# Side-chain changes in a minibinder for a DUF1801 protein

The starting design was an 85-residue minibinder that laid a strand and a helix against a DUF1801 domain-containing protein from Gammaproteobacteria.

Target sequence: MKYGGVLFSRARPFGGVFAYAGHVSLELSQGASLDDPYAVLEGGGKQRRHIKLRTLDDIETRQVAHYLRSAATLAE

Starting binder: DEDLILEIVFPDAEELKKGISPEFLEVLLGVLVTVVREFGAKSKKSRRNIMKAIKELKKEFNNPSFYSKRAKYFFKILEELVEEQ

Here is the predicted structure of the unmutated complex.
């Protein structure tokens, strides 16, 4: 169940972070077009992918900053 | 270089509070710190938008069971990052 969150935009929307019952999801609007060097992107949709986060440590270990930069660059 | 814009999407704050744990609030805030640190708030428009989003989040999570010491710290970091721009 998706309870809400925050959408991110610069030139275009590129993602958001949302709360679910059992995790937090970083959602990336054009995630299907991103390289996935750390193998953390999930989702079967046409464009959107997500990264599941359950702890603060996951932000670093699942490379959130890397994917945010890649998603923002792609949306330029 | 376009400015960062945040949009709060909480369709039902009471339902959100019932479904999210304090730990997941901390994770969500940690991602926001990462976002603001990576992209910044370079214009007056972006600064106002991000500060409004921070205030709205603080209002939604002012319950003591969600507003942990770590959550307060992340809100402080967010405010400092925006004010430094």
């Amino acid at each position: 169940m998706k309870y809400g969150g925050v959408l991110f935009s610069r030139a275009r929307p590129f993602g958001g972070v949302f709360a679910y019952a059992g995790h937090v999801s970083l959602e990336l609007s054009q995630g299907a077009s991103l390289d996935d060097p750390y193998a953390v992107l999930e989702g079967g949709g046409k464009q959107r992918r997500h990264i599941k986060l359950r702890t603060l440590d996951d932000i670093e270990t699942r490379q959130v900053a890397h994917y945010l930069r890649s998603a923002a660059t792609l949306a330029e | 270089d376009e400015d960062l814009i945040l949009e709060i999407v909480f369709p039902d704050a009471e339902e959100l509070k019932k479904g999210i744990s304090p730990e997941f609030l901390e994770v969500l805030l940690g991602v926001l710190v990462t976002v603001v640190r990576e992209f910044g708030a370079k214009s007056k428009k972006s600064r106002r938008n991000i500060m409004k989003a921070i205030k709205e989040l603080k209002k939604e999570f002012n319950n003591p069971s969600f507003y942990s010491k770590r959550a307060k710290y992340f809100f402080k970091i967010l405010e400092e990052l925006v004010e430094e721009q």

Binder residues 5, 7 and 9 formed backbone hydrogen bonds with the target's Ser9, Leu7 and Gly5. The binder's second helix, from Phe24 to Phe39, covered a largely hydrophobic target surface that included Phe8, Val17, Val24, Ile59 and Leu68.

All structures and outcomes here were computed, and no affinity was measured. Each step mutated the parent, meaning the best binder so far, and was compared with it.

## The interface flanks and central helix

The first step combined L4M, L57N and F74Q. Leu4 had grazed the target's Ser9 and Arg10, while Leu57 lay against target Val6 and Phe74 against target Leu56. The variant came out behind in the prediction. Met4 reached target Arg10 and Phe14, and Gln74 still touched Leu56, but Asn57 had no steady contact. Making two hydrophobic positions polar may have cost packing, although no mutation was tested alone.

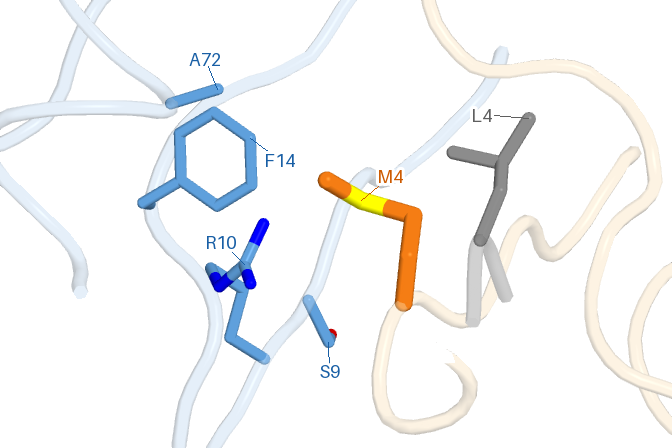
L4M near target Ser9, Arg10 and Phe14, with the old side chain gray, the new one orange and target residues blue. Each close-up shows one of several predicted models, with close polar atoms joined by dashes; the text follows the consensus of the predictions, so the two can differ.

Next came V27Y, G30I and V31K. Val27 had rested on the target's Val24, Leu53 and Thr55, Val31 on its Val17 and Ile59, and Gly30 had just brushed Ile59. This design fell far behind. Tyr27 hydrogen-bonded to the backbone of target Leu56, Ile30 found no steady partner, and binder Phe24 lost much of its packing. Lys31 brought a charge among target Val17, Ile59 and Val64. Burying that charge, or crowding the helix with larger residues, could explain the loss.

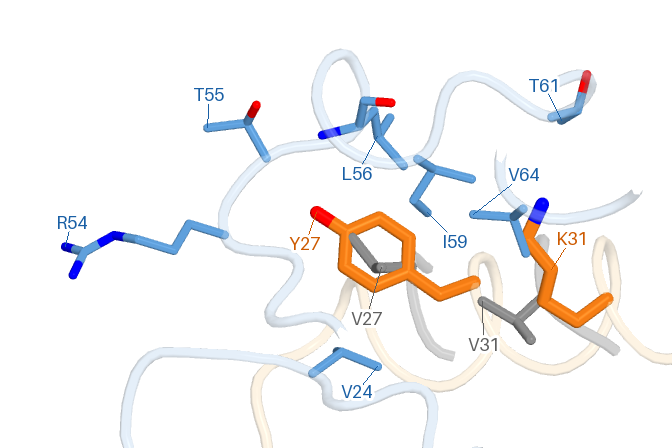
V27Y and V31K beside target Val24, Leu56, Ile59 and Val64.

## The paired strand and the helix beside it

V9L changed a residue that hydrogen-bonded to target Gly5 and leaned on target Leu7. The prediction put it level with the parent. Leucine kept both interactions, so its extra carbon apparently added little.

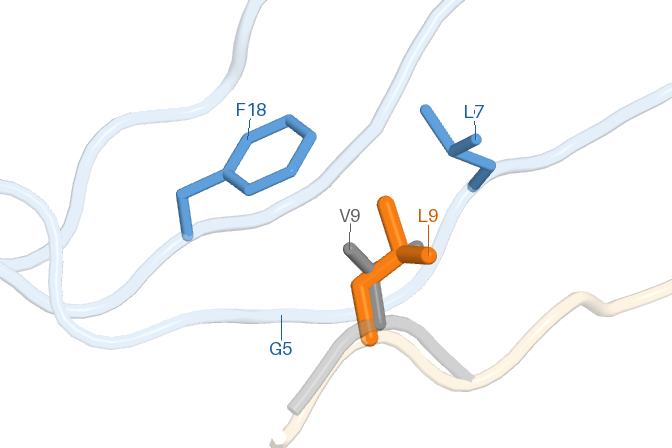
V9L with target Gly5, Leu7 and Phe18.

Glu7, whose backbone paired with target Leu7 while its side chain lay against that residue, was then replaced in E7Q. Again the result was about even. Gln7 made the same contacts, suggesting that the negative charge was dispensable.

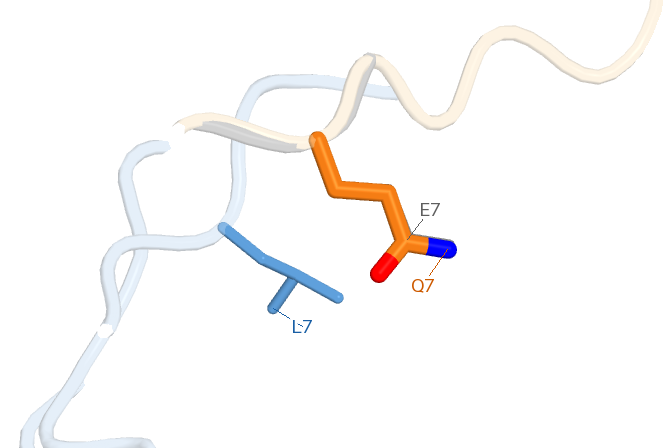
E7Q next to target Leu7.

E7F was tried with G19R and T34M. Besides Glu7's contact with target Leu7, these involved Gly19, which skimmed target Tyr3 and Ala21, and Thr34, which sat on target Ala65 and Leu68. The variant came out neither ahead nor behind. Phe7 preserved the pairing, Arg19 lay against Tyr3, and Met34 extended to target Ile59 and Val64. Binder Lys42 also came near target Arg10, and repulsion between them may have offset the added packing.

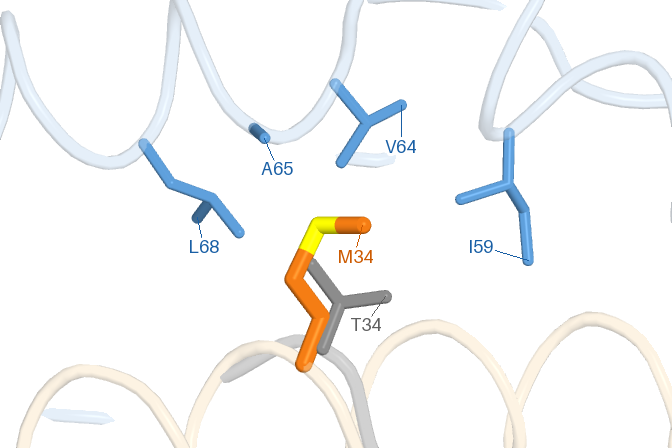
T34M among target Ile59, Val64, Ala65 and Leu68.

The following step made P11S, L32P and T34V. Pro11 had lightly touched the target's Tyr3 and Gly4, Leu32 had covered its Val6, Phe8 and Val17, and Thr34 its Ala65 and Leu68. The design came out far behind, and the prediction could not place it reliably on the target. Pro32 is the likeliest cause, since proline lacks the amide hydrogen needed in mid-helix, but the other mutations cannot be excluded.

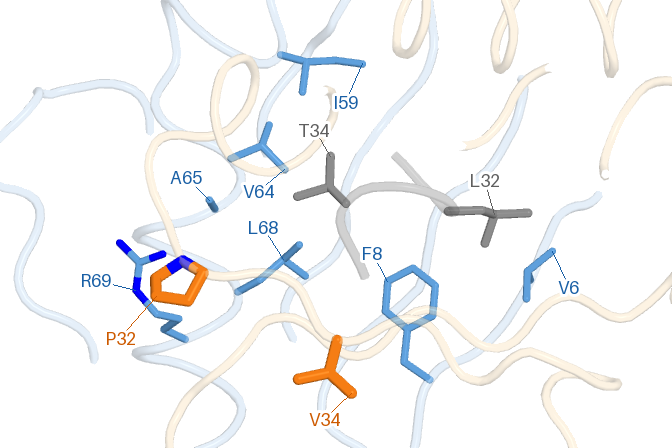
T34V and L32P, with the variant laid onto the parent's pose, near target Val6, Phe8, Ala65 and Leu68.

V31M lengthened the side chain facing target Val17 and Ile59. It finished even with the parent. Met31 additionally reached target Leu26, Leu53 and Val64, while binder Val27, Leu32 and Thr34 each gave up some packing. The site seemed to accept a longer nonpolar residue by redistributing contacts.

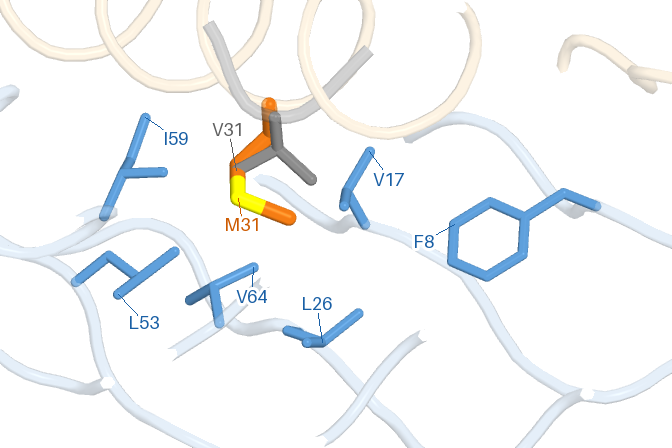
V31M surrounded by target Val17, Leu26, Leu53, Ile59 and Val64.

## The two ends of the second helix

D3N, L16Q and F39Y were made together. Asp3 had grazed the target's Ser9 and Arg10, Leu16 had rested on its Tyr3, and Phe39 had nestled among its Arg10, Phe14, Leu68 and Ala72. The predicted standing hardly moved. Tyr39 kept those neighbors and hydrogen-bonded to the backbones of Leu68 and Ala72. Asn3 remained peripheral, Gln16 drew back from Tyr3, and binder Glu2 lost packing, so gains and losses may have cancelled.

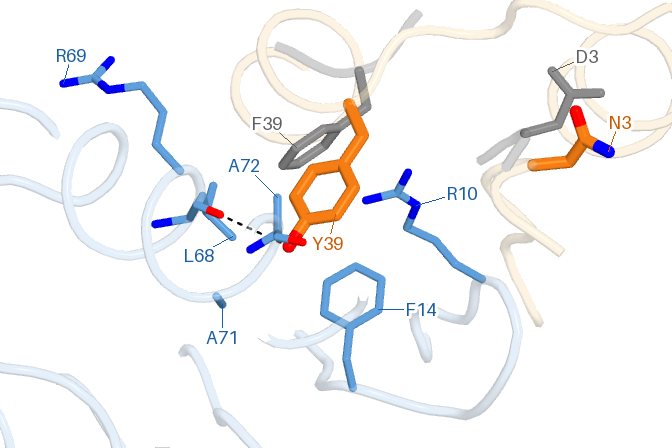
F39Y and D3N near target Arg10, Phe14, Leu68 and Ala72.

Another step paired F39M, at that same site, with E7D opposite target Leu7 and R70M, where arginine had lain against target Leu56. This too came out level. Met39 held target Phe14, Leu68 and Ala72 but let go of Arg10, and Met70 still met Leu56. Asp7 kept only its backbone pairing. An aromatic ring therefore appeared unnecessary at position 39.

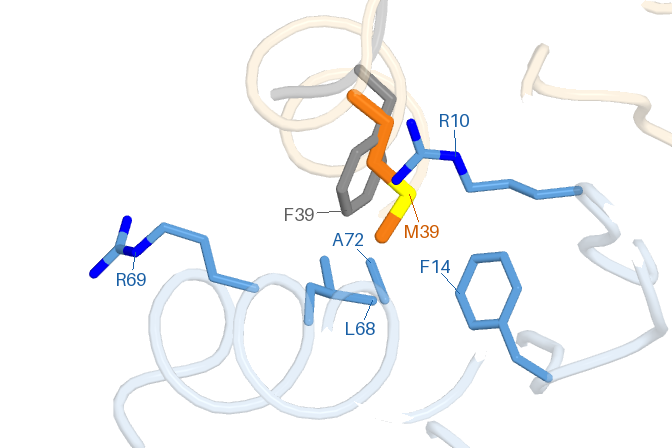
F39M with target Arg10, Phe14, Leu68 and Ala72.

E7L, V9G and F24L altered the strand residues touching target Leu7 and Gly5, along with a ring that lay on target Gly22, His23, Val24 and Arg54. The prediction barely separated variant from parent. Leu24 retained the ring's partners, and binder Leu7 kept the glutamate's contacts. Gly9 lost its packing but still bonded to Gly5, suggesting that the strand relied mainly on its backbone.

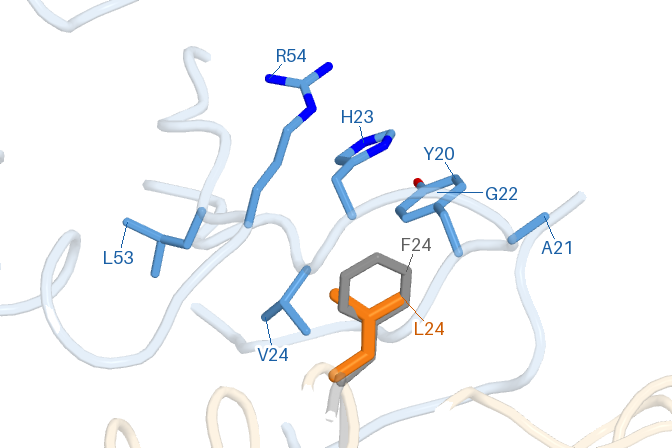
F24L beside target Gly22, His23, Val24 and Arg54.

The same positions, with the same original contacts, then received E7K, V9L and F24S. The outcome was another near tie. Lys7 and Leu9 maintained the strand, whereas Ser24 only skimmed target Gly22, His23 and Val24. The phenylalanine may have contributed less than its broad contact implied.

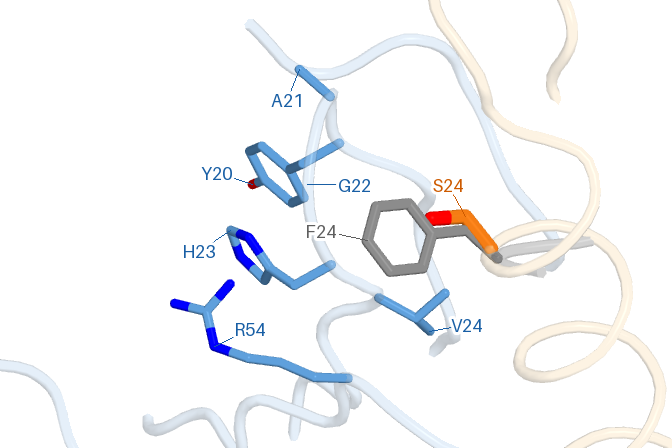
F24S near target Gly22, His23 and Val24.

## The first helix and its neighbors

L16Y, I20M and L32A changed residues lying, respectively, on target Tyr3, on target Ala19, and across target Val6, Phe8 and Val17. The design kept pace with the parent. Tyr16 and Met20 held the same partners, but Ala32 had no steady target contact. Tolerance of helix-friendly alanine suggests that the earlier proline variant suffered from more than lost leucine packing.

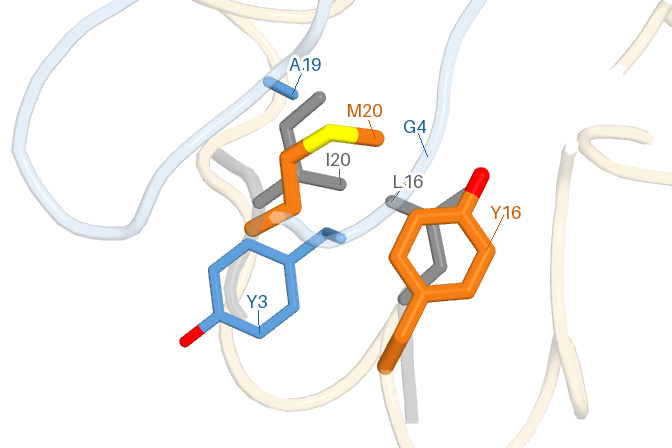
L16Y and I20M with target Tyr3, Gly4 and Ala19.

L16Q was then made alone, replacing the leucine on target Tyr3. It also came out level. Gln16 merely brushed the target's first residues, while binder Ile20 gained contact with Tyr3, perhaps compensating.

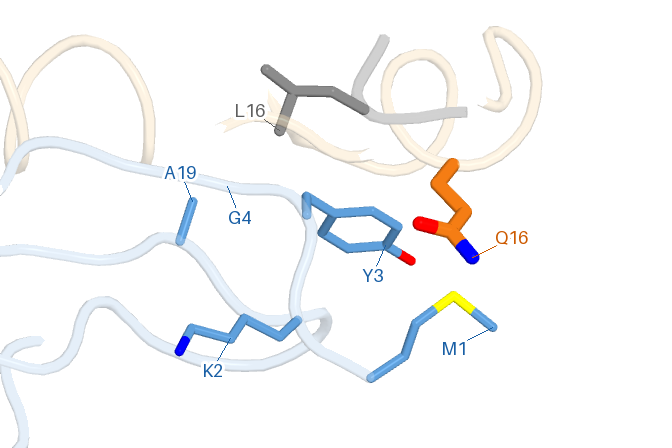
L16Q beside target Met1, Lys2 and Tyr3.

## Charged positions around the rim

E38V replaced a glutamate that lay against target Arg69 and formed a salt bridge with it. The variant came out ahead in the prediction and became the parent. Val38 packed against both Leu68 and Arg69 of the target, and several contacts shifted elsewhere. An exposed salt bridge competes with water and often contributes little, so extending the hydrophobic face onto Leu68 was plausibly worth more.

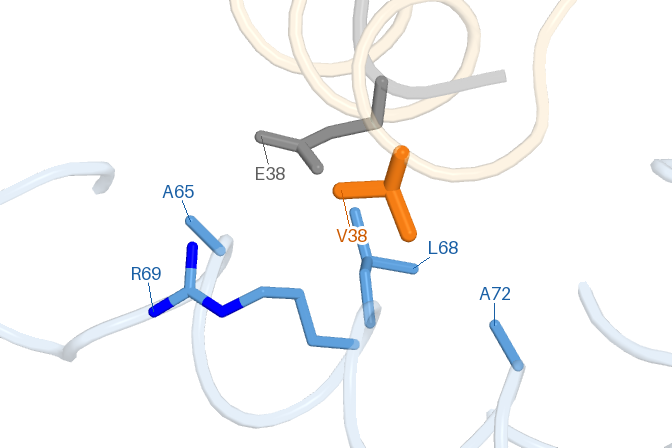
E38V with target Ala65, Leu68, Arg69 and Ala72.

D1S, E7K and S65K were added to the Val38 parent. Neither Asp1 nor Ser65 had touched the target steadily, and Glu7 had paired with target Leu7. This combination came out ahead and was carried forward. Ser1 grazed target Arg10 and Ala11, Lys7 kept the existing contacts, and Lys65 had no steady partner. The contacts do not explain the gain. All three mutations made the binder's net charge more positive, but none can be credited individually.

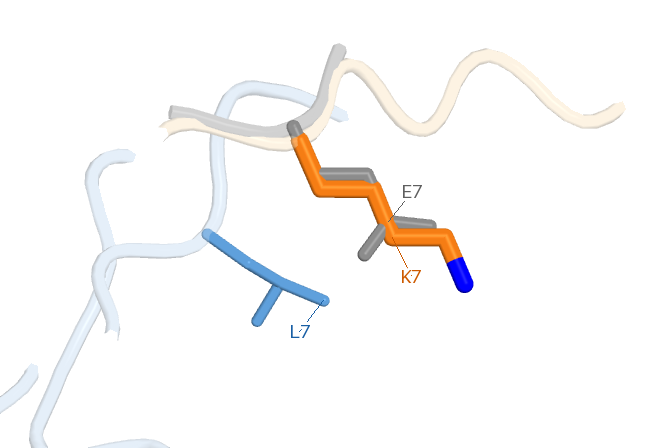
E7K opposite target Leu7.

That parent then received E2I, I20V and E26P. In it, Glu2 barely reached target Arg10, Ile20 lay on target Tyr3 and Ala19, and Glu26 brushed target Leu56. The prediction placed the variant behind. Ile2 packed against Arg10 and made a backbone hydrogen bond with it, Val20 kept its partners, and Pro26 met Leu56. Binder Leu16 and Val27, however, lost contact with target Gly4 and Ile59, respectively. Proline may have disturbed the second helix, though its effect was not isolated.

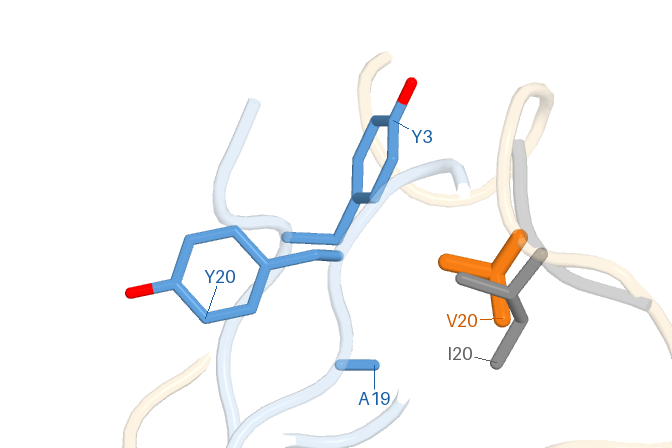
I20V near target Tyr3, Ala19 and Tyr20.

## The complex as a whole

The best design carried D1S, E7K, E38V and S65K. It came out far ahead of the start, with a confidently predicted interface.

Final binder: SEDLILKIVFPDAEELKKGISPEFLEVLLGVLVTVVRVFGAKSKKSRRNIMKAIKELKKEFNNPKFYSKRAKYFFKILEELVEEQ

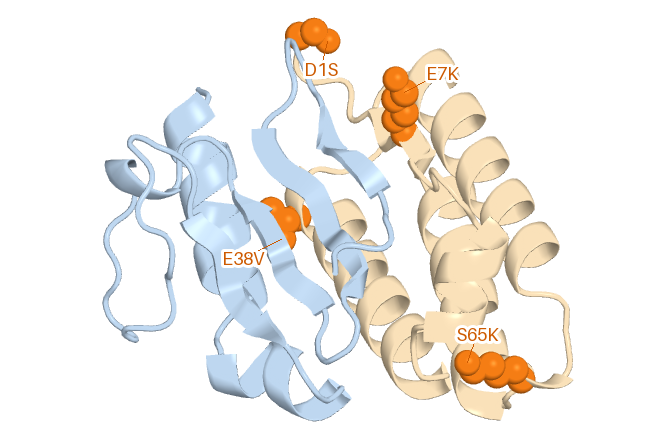
The final complex, with the target pale blue, the binder pale orange and the changed side chains as orange spheres.

The predictions favor a binder that pairs a strand with target residues 5 to 9 and lays an intact helix across the adjacent hydrophobic surface. Binder positions 5, 7 and 9 supply backbone hydrogen bonds, and the latter two accepted varied side chains. Along the helix, the modelled interface rests on valine at 27 and 35, valine or methionine at 31, and a large, mostly nonpolar residue at 39. At 38, valine against target Leu68 and Arg69 was preferred to a salt bridge. Positions 16, 24 and 32 tolerated reduced contact, though the last two were changed only in combinations.

The predictions argue against proline in the second helix, bulk at 27 and 30 combined with charge at 31, and polar replacements at both 57 and 74. Each of these cautions rests on variants with several mutations.